Tuning an antibody against a Nocardia monooxygenase

The target, an antibiotic biosynthesis monooxygenase from Nocardia: MTNLVVVARVSATPADADELERRLRLLSDASKTEPGCLEYEVFRSSEHPERFVSIEKYTDADAFAAHRETEHFHSIGLAQVIPMLATRDIQVYPADSRLG

The starting antibody Fv: VH: EVQLQQSGAELVRAGSSVKMSCKASGYTFTGSFMNWVKQRPGQGLEWIGYINARYGKTKYNEKFKGKTTLTVDKSSSTAYMQLRSLTSEDSAVYFCARDDLRGWHAILDYWGQGTTLTVSS VL: DIQMTQTTSSLSASLGDRVTISCRASQDLFGLVNWYQQKPDGTVSLLIYYTSKLASGVPSRFSGSGSGTDYSLTISNLEQEDIATYFCQQGAQLPVTFGGGTKLEIK

This is the structural model for those sequences.
Amino acid sequence: MTNLVVVARVSATPADADELERRLRLLSDASKTEPGCLEYEVFRSSEHPERFVSIEKYTDADAFAAHRETEHFHSIGLAQVIPMLATRDIQVYPADSRLG
Amino acid sequence: EVQLQQSGAELVRAGSSVKMSCKASGYTFTGSFMNWVKQRPGQGLEWIGYINARYGKTKYNEKFKGKTTLTVDKSSSTAYMQLRSLTSEDSAVYFCARDDLRGWHAILDYWGQGTTLTVSS
Amino acid sequence: DIQMTQTTSSLSASLGDRVTISCRASQDLFGLVNWYQQKPDGTVSLLIYYTSKLASGVPSRFSGSGSGTDYSLTISNLEQEDIATYFCQQGAQLPVTFGGGTKLEIK
């Protein structure tokens, strides 16, 4: 089984940037409780403070599917984060395809 | 019921521009992303990009950057796509398609009927 | 860009048959595959998302499966209304990409 990495590039309007950061932190904290979530870290762009990247690592595809079924994915991810996004660019990779 | 009603077929000369529309009903227009997809005769589907209906922010497939401009009019719940510098390669059916936001990844749950564009020399 | 390949461009089957349409990706998609149906009149609708979840209103004779780079759509008990072209689509990366389509005809 190959670990998978998610790189989620998201943005909000400048006025909503601080709130997006707060909601992304809530989602990150909850996601770290999942047995199959190996890493979850949120970064804010220093040059474009309305832009964020989350870098996530899951055990395998089943772990990532389980992530999408969690209560926090629905109540925080779908209900709070996604509705306020201005842009969304999600990239999923096998861990082996990244630099070491 | 979700419906996406697209504007009628277009016949235009090479070198000109065209703007087509996609009027949405049956859902909260500003709560979704509107995607556009190109289909040339006998060929598969190509994703052009999306526009956030609330904020007007766009993401384009690099292949179509410079060719296309996506806009919205929130008051009429209508998305628009403009194609410029038309060539025969632009002759195709163009669809608008709603991203239903049931996840982080594109899932296009409702599609317009398509607008046929024919570019004449 | 992730390439999606449907090697079978057209296929004929009889009413009542079980039909499987294949889709192969240039890299692991981690189950992030959707399927669309395009009727002869050009109408496109979502059938399957996340590999195997049925979209609203889709008959249970449609099912999806797969993992890694290999995914499939199965139609059990083929009906006349299933005459269409079927496209797979990956959701793992932008740009969104589609397979070339498989046109299904009834003998």
């Amino acid at each position: 089984m190959t670990n998978l990495v998610v790189v989620a590039r998201v943005s909000a309007t400048p006025a909503d940037a601080d709130e997006l950061e707060r909601r992304l932190r809530l989602l990150s904290d909850a996601s770290k409780t999942e047995p199959g979530c190996l890493e979850y870290e949120v970064f804010r762009s220093s040059e474009h403070p309305e832009r964020f990247v989350s870098i996530e690592k899951y055990t395998d595809a089943d772990a990532f599917a389980a992530h999408r079924e969690t209560e926090h994915f629905h109540s925080i991810g779908l209900a709070q984060v996604i509705p306020m996004l201005a842009t969304r660019d999600i990239q999923v990779y096998p861990a082996d395809s990244r630099l070491g | 019921e979700v419906q996406l009603q697209q504007s009628g077929a277009e016949l235009v000369r090479a070198g000109s521009s065209v703007k087509m529309s996609c009027k949405a009903s049956g859902y909260t227009f500003t709560g979704s992303f509107m995607n556009w997809v190109k289909q040339r005769p006998g060929q598969g589907l190509e994703w052009i990009g999306y526009i956030n209906a609330r904020y007007g922010k766009t993401k384009y497939n690099e292949k179509f950057k410079g060719k296309t401009t996506l806009t919205v009019d929130k008051s009429s719940s209508t998305a628009y796509m403009q194609l410029r510098s038309l060539t025969s390669e632009d002759s195709a059916v163009y669809f608008c398609a709603r991203d239903d936001l049931r996840g982080w990844h594109a899932i296009l749950d409702y599609w317009g009927q398509g607008t046929t564009l024919t570019v004449s020399s | 860009d992730i390439q999606m390949t449907q090697t079978t461009s057209s296929l004929s089957a009889s009413l009542g048959d079980r039909v499987t349409i294949s889709c192969r990706a240039s890299q692991d998609l981690f189950g992030l595959v959707n399927w669309y149906q395009q009727k002869p009149d050009g109408t496109v609708s979502l059938l399957i998302y996340y590999t195997s979840k049925l979209a609203s209103g889709v008959p249970s004779r449609f099912s999806g499966s797969g993992s890694g780079t290999d995914y499939s759509l199965t139609i059990s008990n083929l009906e006349q209304e299933d005459i269409a072209t079927y496209f797979c689509q990956q959701g793992a990366q932008l740009p969104v990409t589609f397979g070339g389509g498989t046109k299904l005809e009834i003998k």

The site combined a target strand, from Ala86 to Pro94, with helical residues including Phe64, Arg68, Phe73 and Ile82. Numbering is sequential within each chain, and antibody residues are marked VH or VL. Every structure and outcome here came from computer prediction, with nothing measured in a laboratory. Each mutant was compared with the working design, the best one so far.

The first mutant combined VH H105F and VL A92P. VH His105 had rested on target Ile90, and VL Ala92 had shared a backbone hydrogen bond with target Val92. With these swapped in, the antibody ended up a weaker predicted binder. The phenylalanine added target Phe64 and Val92, but the backbone bond vanished, plausibly because proline has no amide hydrogen to donate.

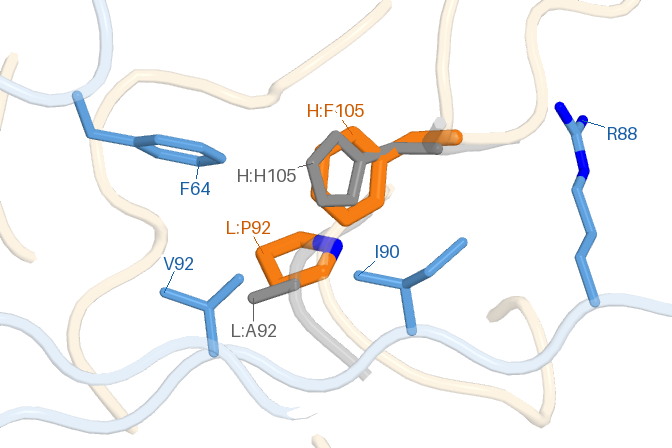
VH H105F and VL A92P near target Phe64, Ile90 and Val92, with old side chains gray, new ones orange and target residues blue. Only one of the repeated predictions is pictured each time, with dashes for its possible hydrogen bonds; the text goes by what most predictions agree on, which may be fewer bonds.

VH F33R and VL F30D replaced rings that lay against target Arg88 and against target Leu4, Ala61, Val92, Tyr93 and Pro94, respectively. For this mutant, predicted binding strength shrank sharply. No reliable pose emerged. Arginine beside arginine, or a carboxylate in a nonpolar patch, could each have been costly.

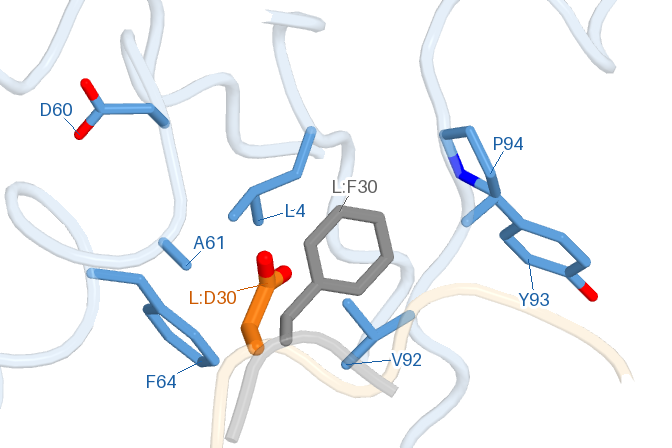
VL F30D, laid onto the earlier pose, near target Leu4, Asp60, Ala61 and Val92.

Next came VL L32R and VL K53Y. VL Leu32 had touched target Phe64 and Val92, while VL Lys53 formed a salt bridge with target Glu69. The pair greatly impaired predicted binding, and the model could not place the antibody with confidence. Burying a charge and removing a salt bridge were both plausible causes.

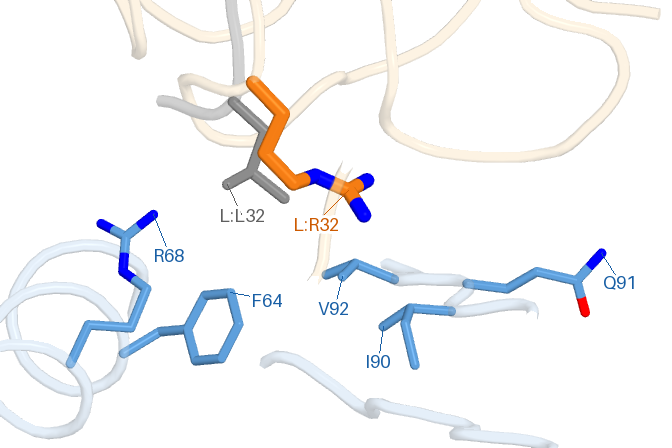
VL L32R near target Phe64, Arg68 and Val92.

VL F30M altered the ring in the target's Leu4 patch, and VL Y50W the ring against target Arg68. The antibody ended up a far weaker binder in the prediction. Tryptophan still met Arg68, and methionine kept the patch apart from Ala61. These modest contact changes did not explain so large a drop.

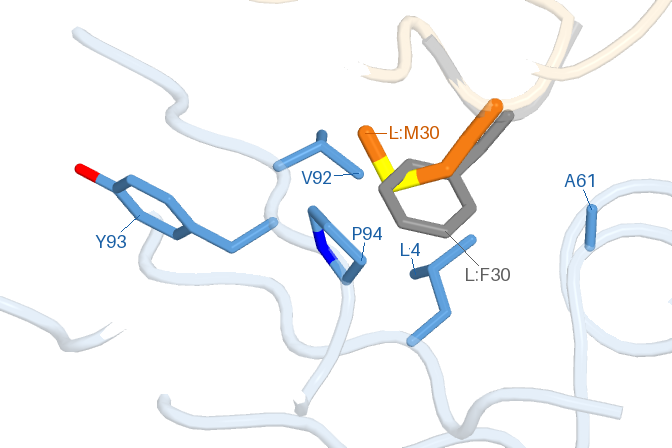
VL F30M among target Leu4, Ala61, Val92, Tyr93 and Pro94.

VH D99Y changed the salt-bridge partner of target Arg88, while VL F30I again replaced the ring beside target Leu4. Computed binding strength fell steeply, leaving no dependable pose. Tyrosine could not supply aspartate's charge, and branched isoleucine may have fitted poorly where a flat ring had been.

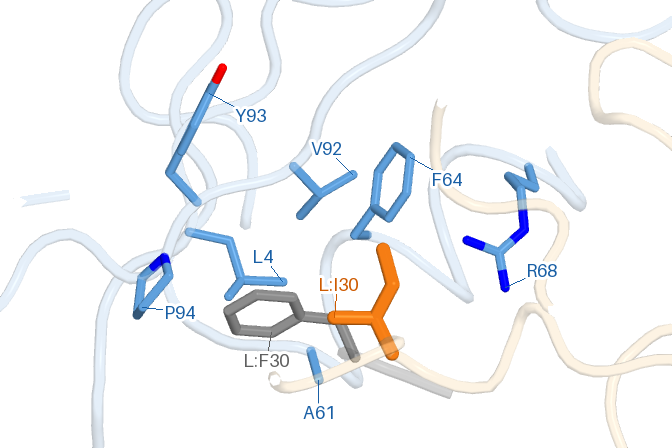
VL F30I near target Leu4, Ala61, Val92 and Pro94.

VH Y50G and VL L94A trimmed two side chains. VH Tyr50 had hydrogen-bonded to the backbone of target Arg88, and VL Leu94 had leaned on target Asp89 while bonding through its backbone to target Gln91. Together they hardly moved predicted binding. Glycine made no stable contact, but alanine kept the Gln91 bond, and VH Arg54 gained one to the backbone of target Pro83. Both trimmed side chains appeared dispensable.

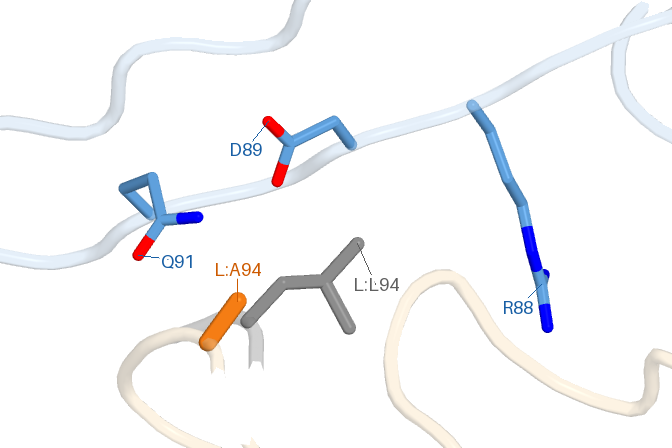
VL L94A beside target Arg88, Asp89 and Gln91.

VH K59R changed a lysine paired with target Asp89, and VL Q27V a glutamine that grazed target Val92 and Pro94. The mutant was expected to bind much like the working design, which stayed unchanged. Arginine preserved the salt bridge and reached target Thr87, while valine made no lasting contact. Conserving a charge and altering a peripheral residue seemed to matter little.

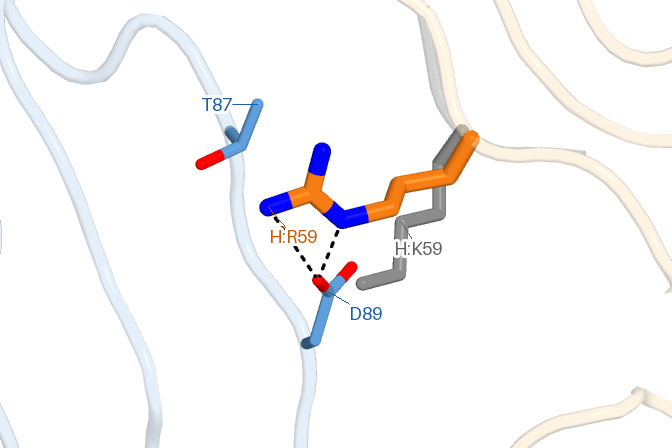
VH K59R beside target Thr87 and Asp89.

VH N52F was paired with VL A92P. VH Asn52 had hydrogen-bonded to the backbone of target Leu85 and Ala86, and VL Ala92 to that of target Val92. Predicted binding strength shrank drastically, and no convincing pose was found. Phenylalanine cannot make asparagine's bonds, so the mutant probably lost its hold near both ends of the strand.

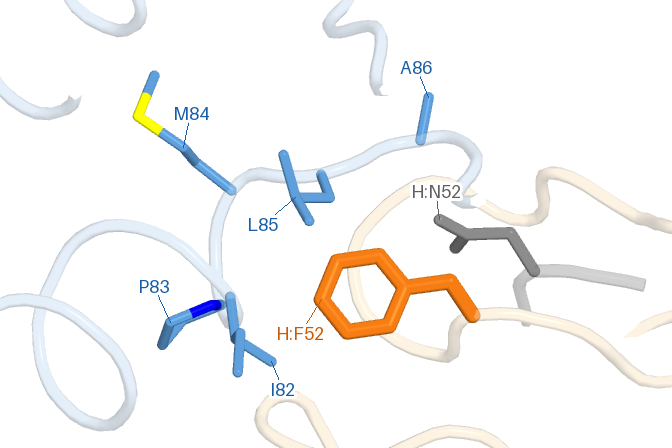
VH N52F near target Pro83, Leu85 and Ala86.

VH K57S and VH G103S introduced serines. VH Lys57 had lain against target Ala86 and Thr87, and VH Gly103 had bonded through its backbone to target Arg88. The pair improved predicted binding and became the working design. VH Ser57 added a hydrogen bond to the Ala86 backbone, VH Ser103 kept the Arg88 bond, and VH Trp104 reached target Gly77. The new bond may have helped, though neither serine was tested alone. Some contacts disappeared, including the salt bridge from VH Lys59 to target Asp89.

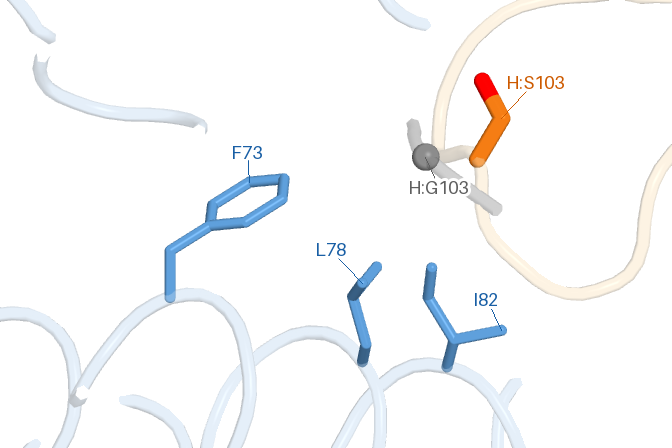
VH G103S near target Phe73, Leu78 and Ile82.

VH W104L and VL L32A followed. VH Trp104 had filled a hydrophobic pocket of target Phe73, Gly77, Val81, Ile82, Leu85 and Ile90, while VL Leu32 touched target Val92. The antibody ended up a much weaker predicted binder. The new leucine met target Phe64, Arg68 and Ile90 instead, and alanine lost contact. Leaving most of the pocket behind was a likely cause.

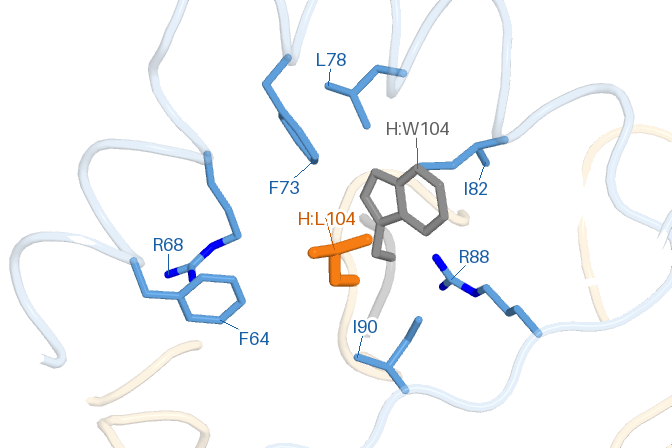
VH W104L with target Phe64, Arg68, Phe73, Ile82 and Ile90.

VL D28G removed a side chain that brushed target Pro94, and VL F30Y added a hydroxyl to the ring beside target Leu4. For this mutant, modelled binding strength declined. Glycine made no persistent contact, while tyrosine kept all of phenylalanine's partners. The contacts gave no clear reason, although a partly buried hydroxyl or a looser loop might have contributed.

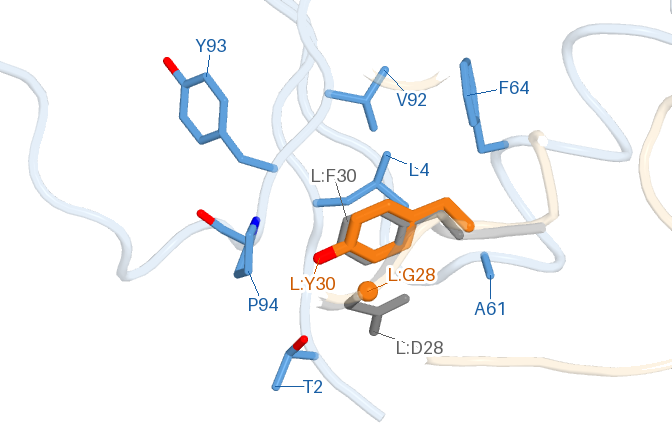
VL F30Y and VL D28G near target Thr2, Leu4, Ala61 and Pro94.

VL F30L revisited the same patch, alongside VL L94G at the leucine touching target Asp89 and Gln91. The pair severely impaired predicted binding. The new leucine missed target Ala61 and Pro94, while glycine retained the Gln91 bond. Since alanine had been tolerated at VL 94, suspicion fell on the lost ring, though glycine's flexibility could also have hurt.

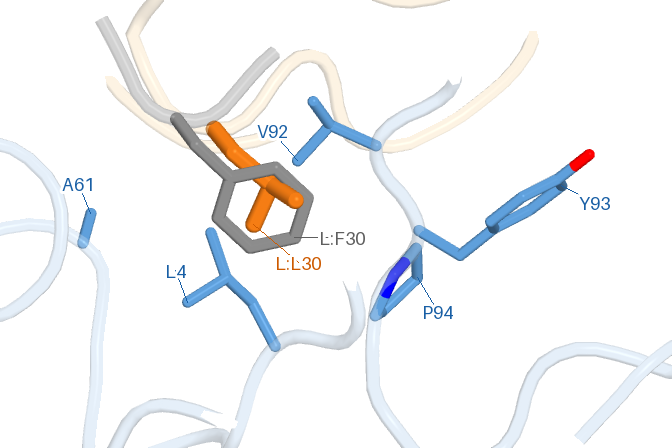
VL F30L among target Leu4, Ala61, Val92, Tyr93 and Pro94.

VH D100T changed an aspartate with no stable target contact, and VH W104F the tryptophan in the target's Phe73 pocket. With these swapped in, the antibody ended up a stronger predicted binder, and both were carried forward. Phenylalanine kept every pocket contact, and threonine just grazed target Arg88. A smaller ring may have fitted more comfortably, or removing the charge may have helped, but the contacts did not settle which.

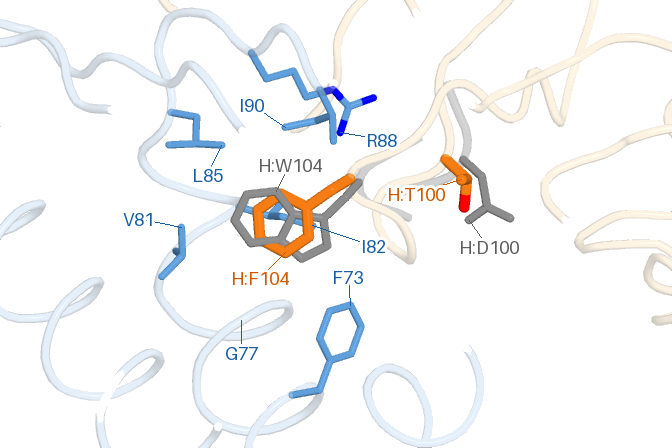
VH W104F and VH D100T with target Phe73, Val81, Ile82, Arg88 and Ile90.

VH R54K and VH R102D replaced arginines that, respectively, bonded to the backbone of target Pro83 and skimmed target Leu78. Predicted binding strength held about steady, and the working design was retained. Lysine lost the bond, while aspartate still skimmed Leu78. Tolerance of a charge reversal suggested that VH 102 was largely exposed.

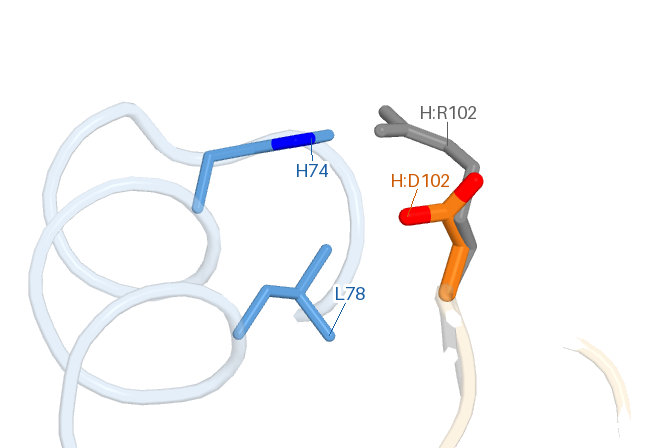
VH R102D near target His74 and Leu78.

VH R102H changed that same arginine near target Leu78, and VL F30M the ring in the target's Leu4 patch. The pair impaired predicted binding. Histidine stayed marginal, and methionine again missed target Ala61. Given the earlier tolerance at VH 102, methionine was the likelier cause.

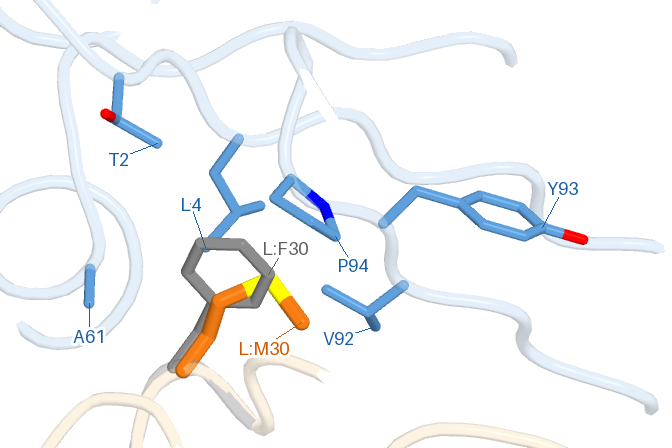
VL F30M near target Thr2, Leu4, Ala61 and Pro94.

The best design carried VH K57S, D100T, G103S and W104F, with VL unchanged. It had a confidently modelled interface and was predicted to bind better than the starting antibody.

Its sequence: VH: EVQLQQSGAELVRAGSSVKMSCKASGYTFTGSFMNWVKQRPGQGLEWIGYINARYGSTKYNEKFKGKTTLTVDKSSSTAYMQLRSLTSEDSAVYFCARDTLRSFHAILDYWGQGTTLTVSS VL: DIQMTQTTSSLSASLGDRVTISCRASQDLFGLVNWYQQKPDGTVSLLIYYTSKLASGVPSRFSGSGSGTDYSLTISNLEQEDIATYFCQQGAQLPVTFGGGTKLEIK

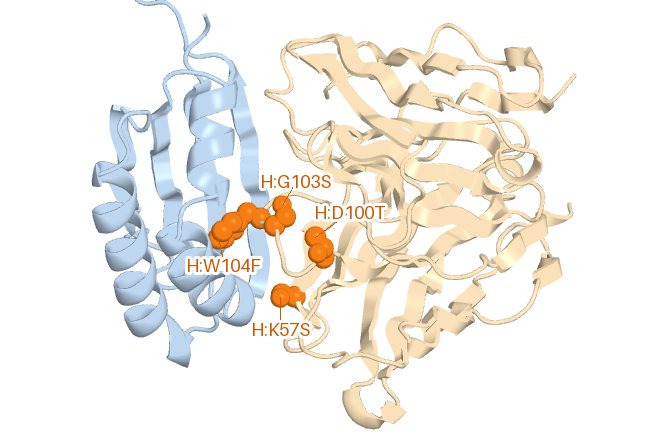
The final complex, with the target pale blue, the antibody pale orange and side chains that differ from the start as orange spheres.

The predictions favored an aromatic ring at each of two hydrophobic patches. At VH 104, phenylalanine or tryptophan covered the pocket around target Phe73, Ile82 and Ile90, whereas leucine did not. At VL 30, phenylalanine suited the patch of target Leu4, Ala61 and Pro94, and every mutant replacing it fared worse, even with tyrosine.

Along the target strand, the favored designs kept backbone hydrogen bonds through VH Asn52 and Ser57 and VL Ala92, Gln93 and Leu94. They met target Arg88 with the charge of VH Asp99 and the ring of VH Phe33, covered target Val92 with VL Leu32, and paired target Glu69 with VL Lys53. The predictions argued against charges at the hydrophobic contacts, proline at VL 92 and bulky rings at VH 52 or 99, while VH 50, 54, 59 and 102 looked more forgiving. Because substitutions always came in pairs, each single-position preference remained an inference.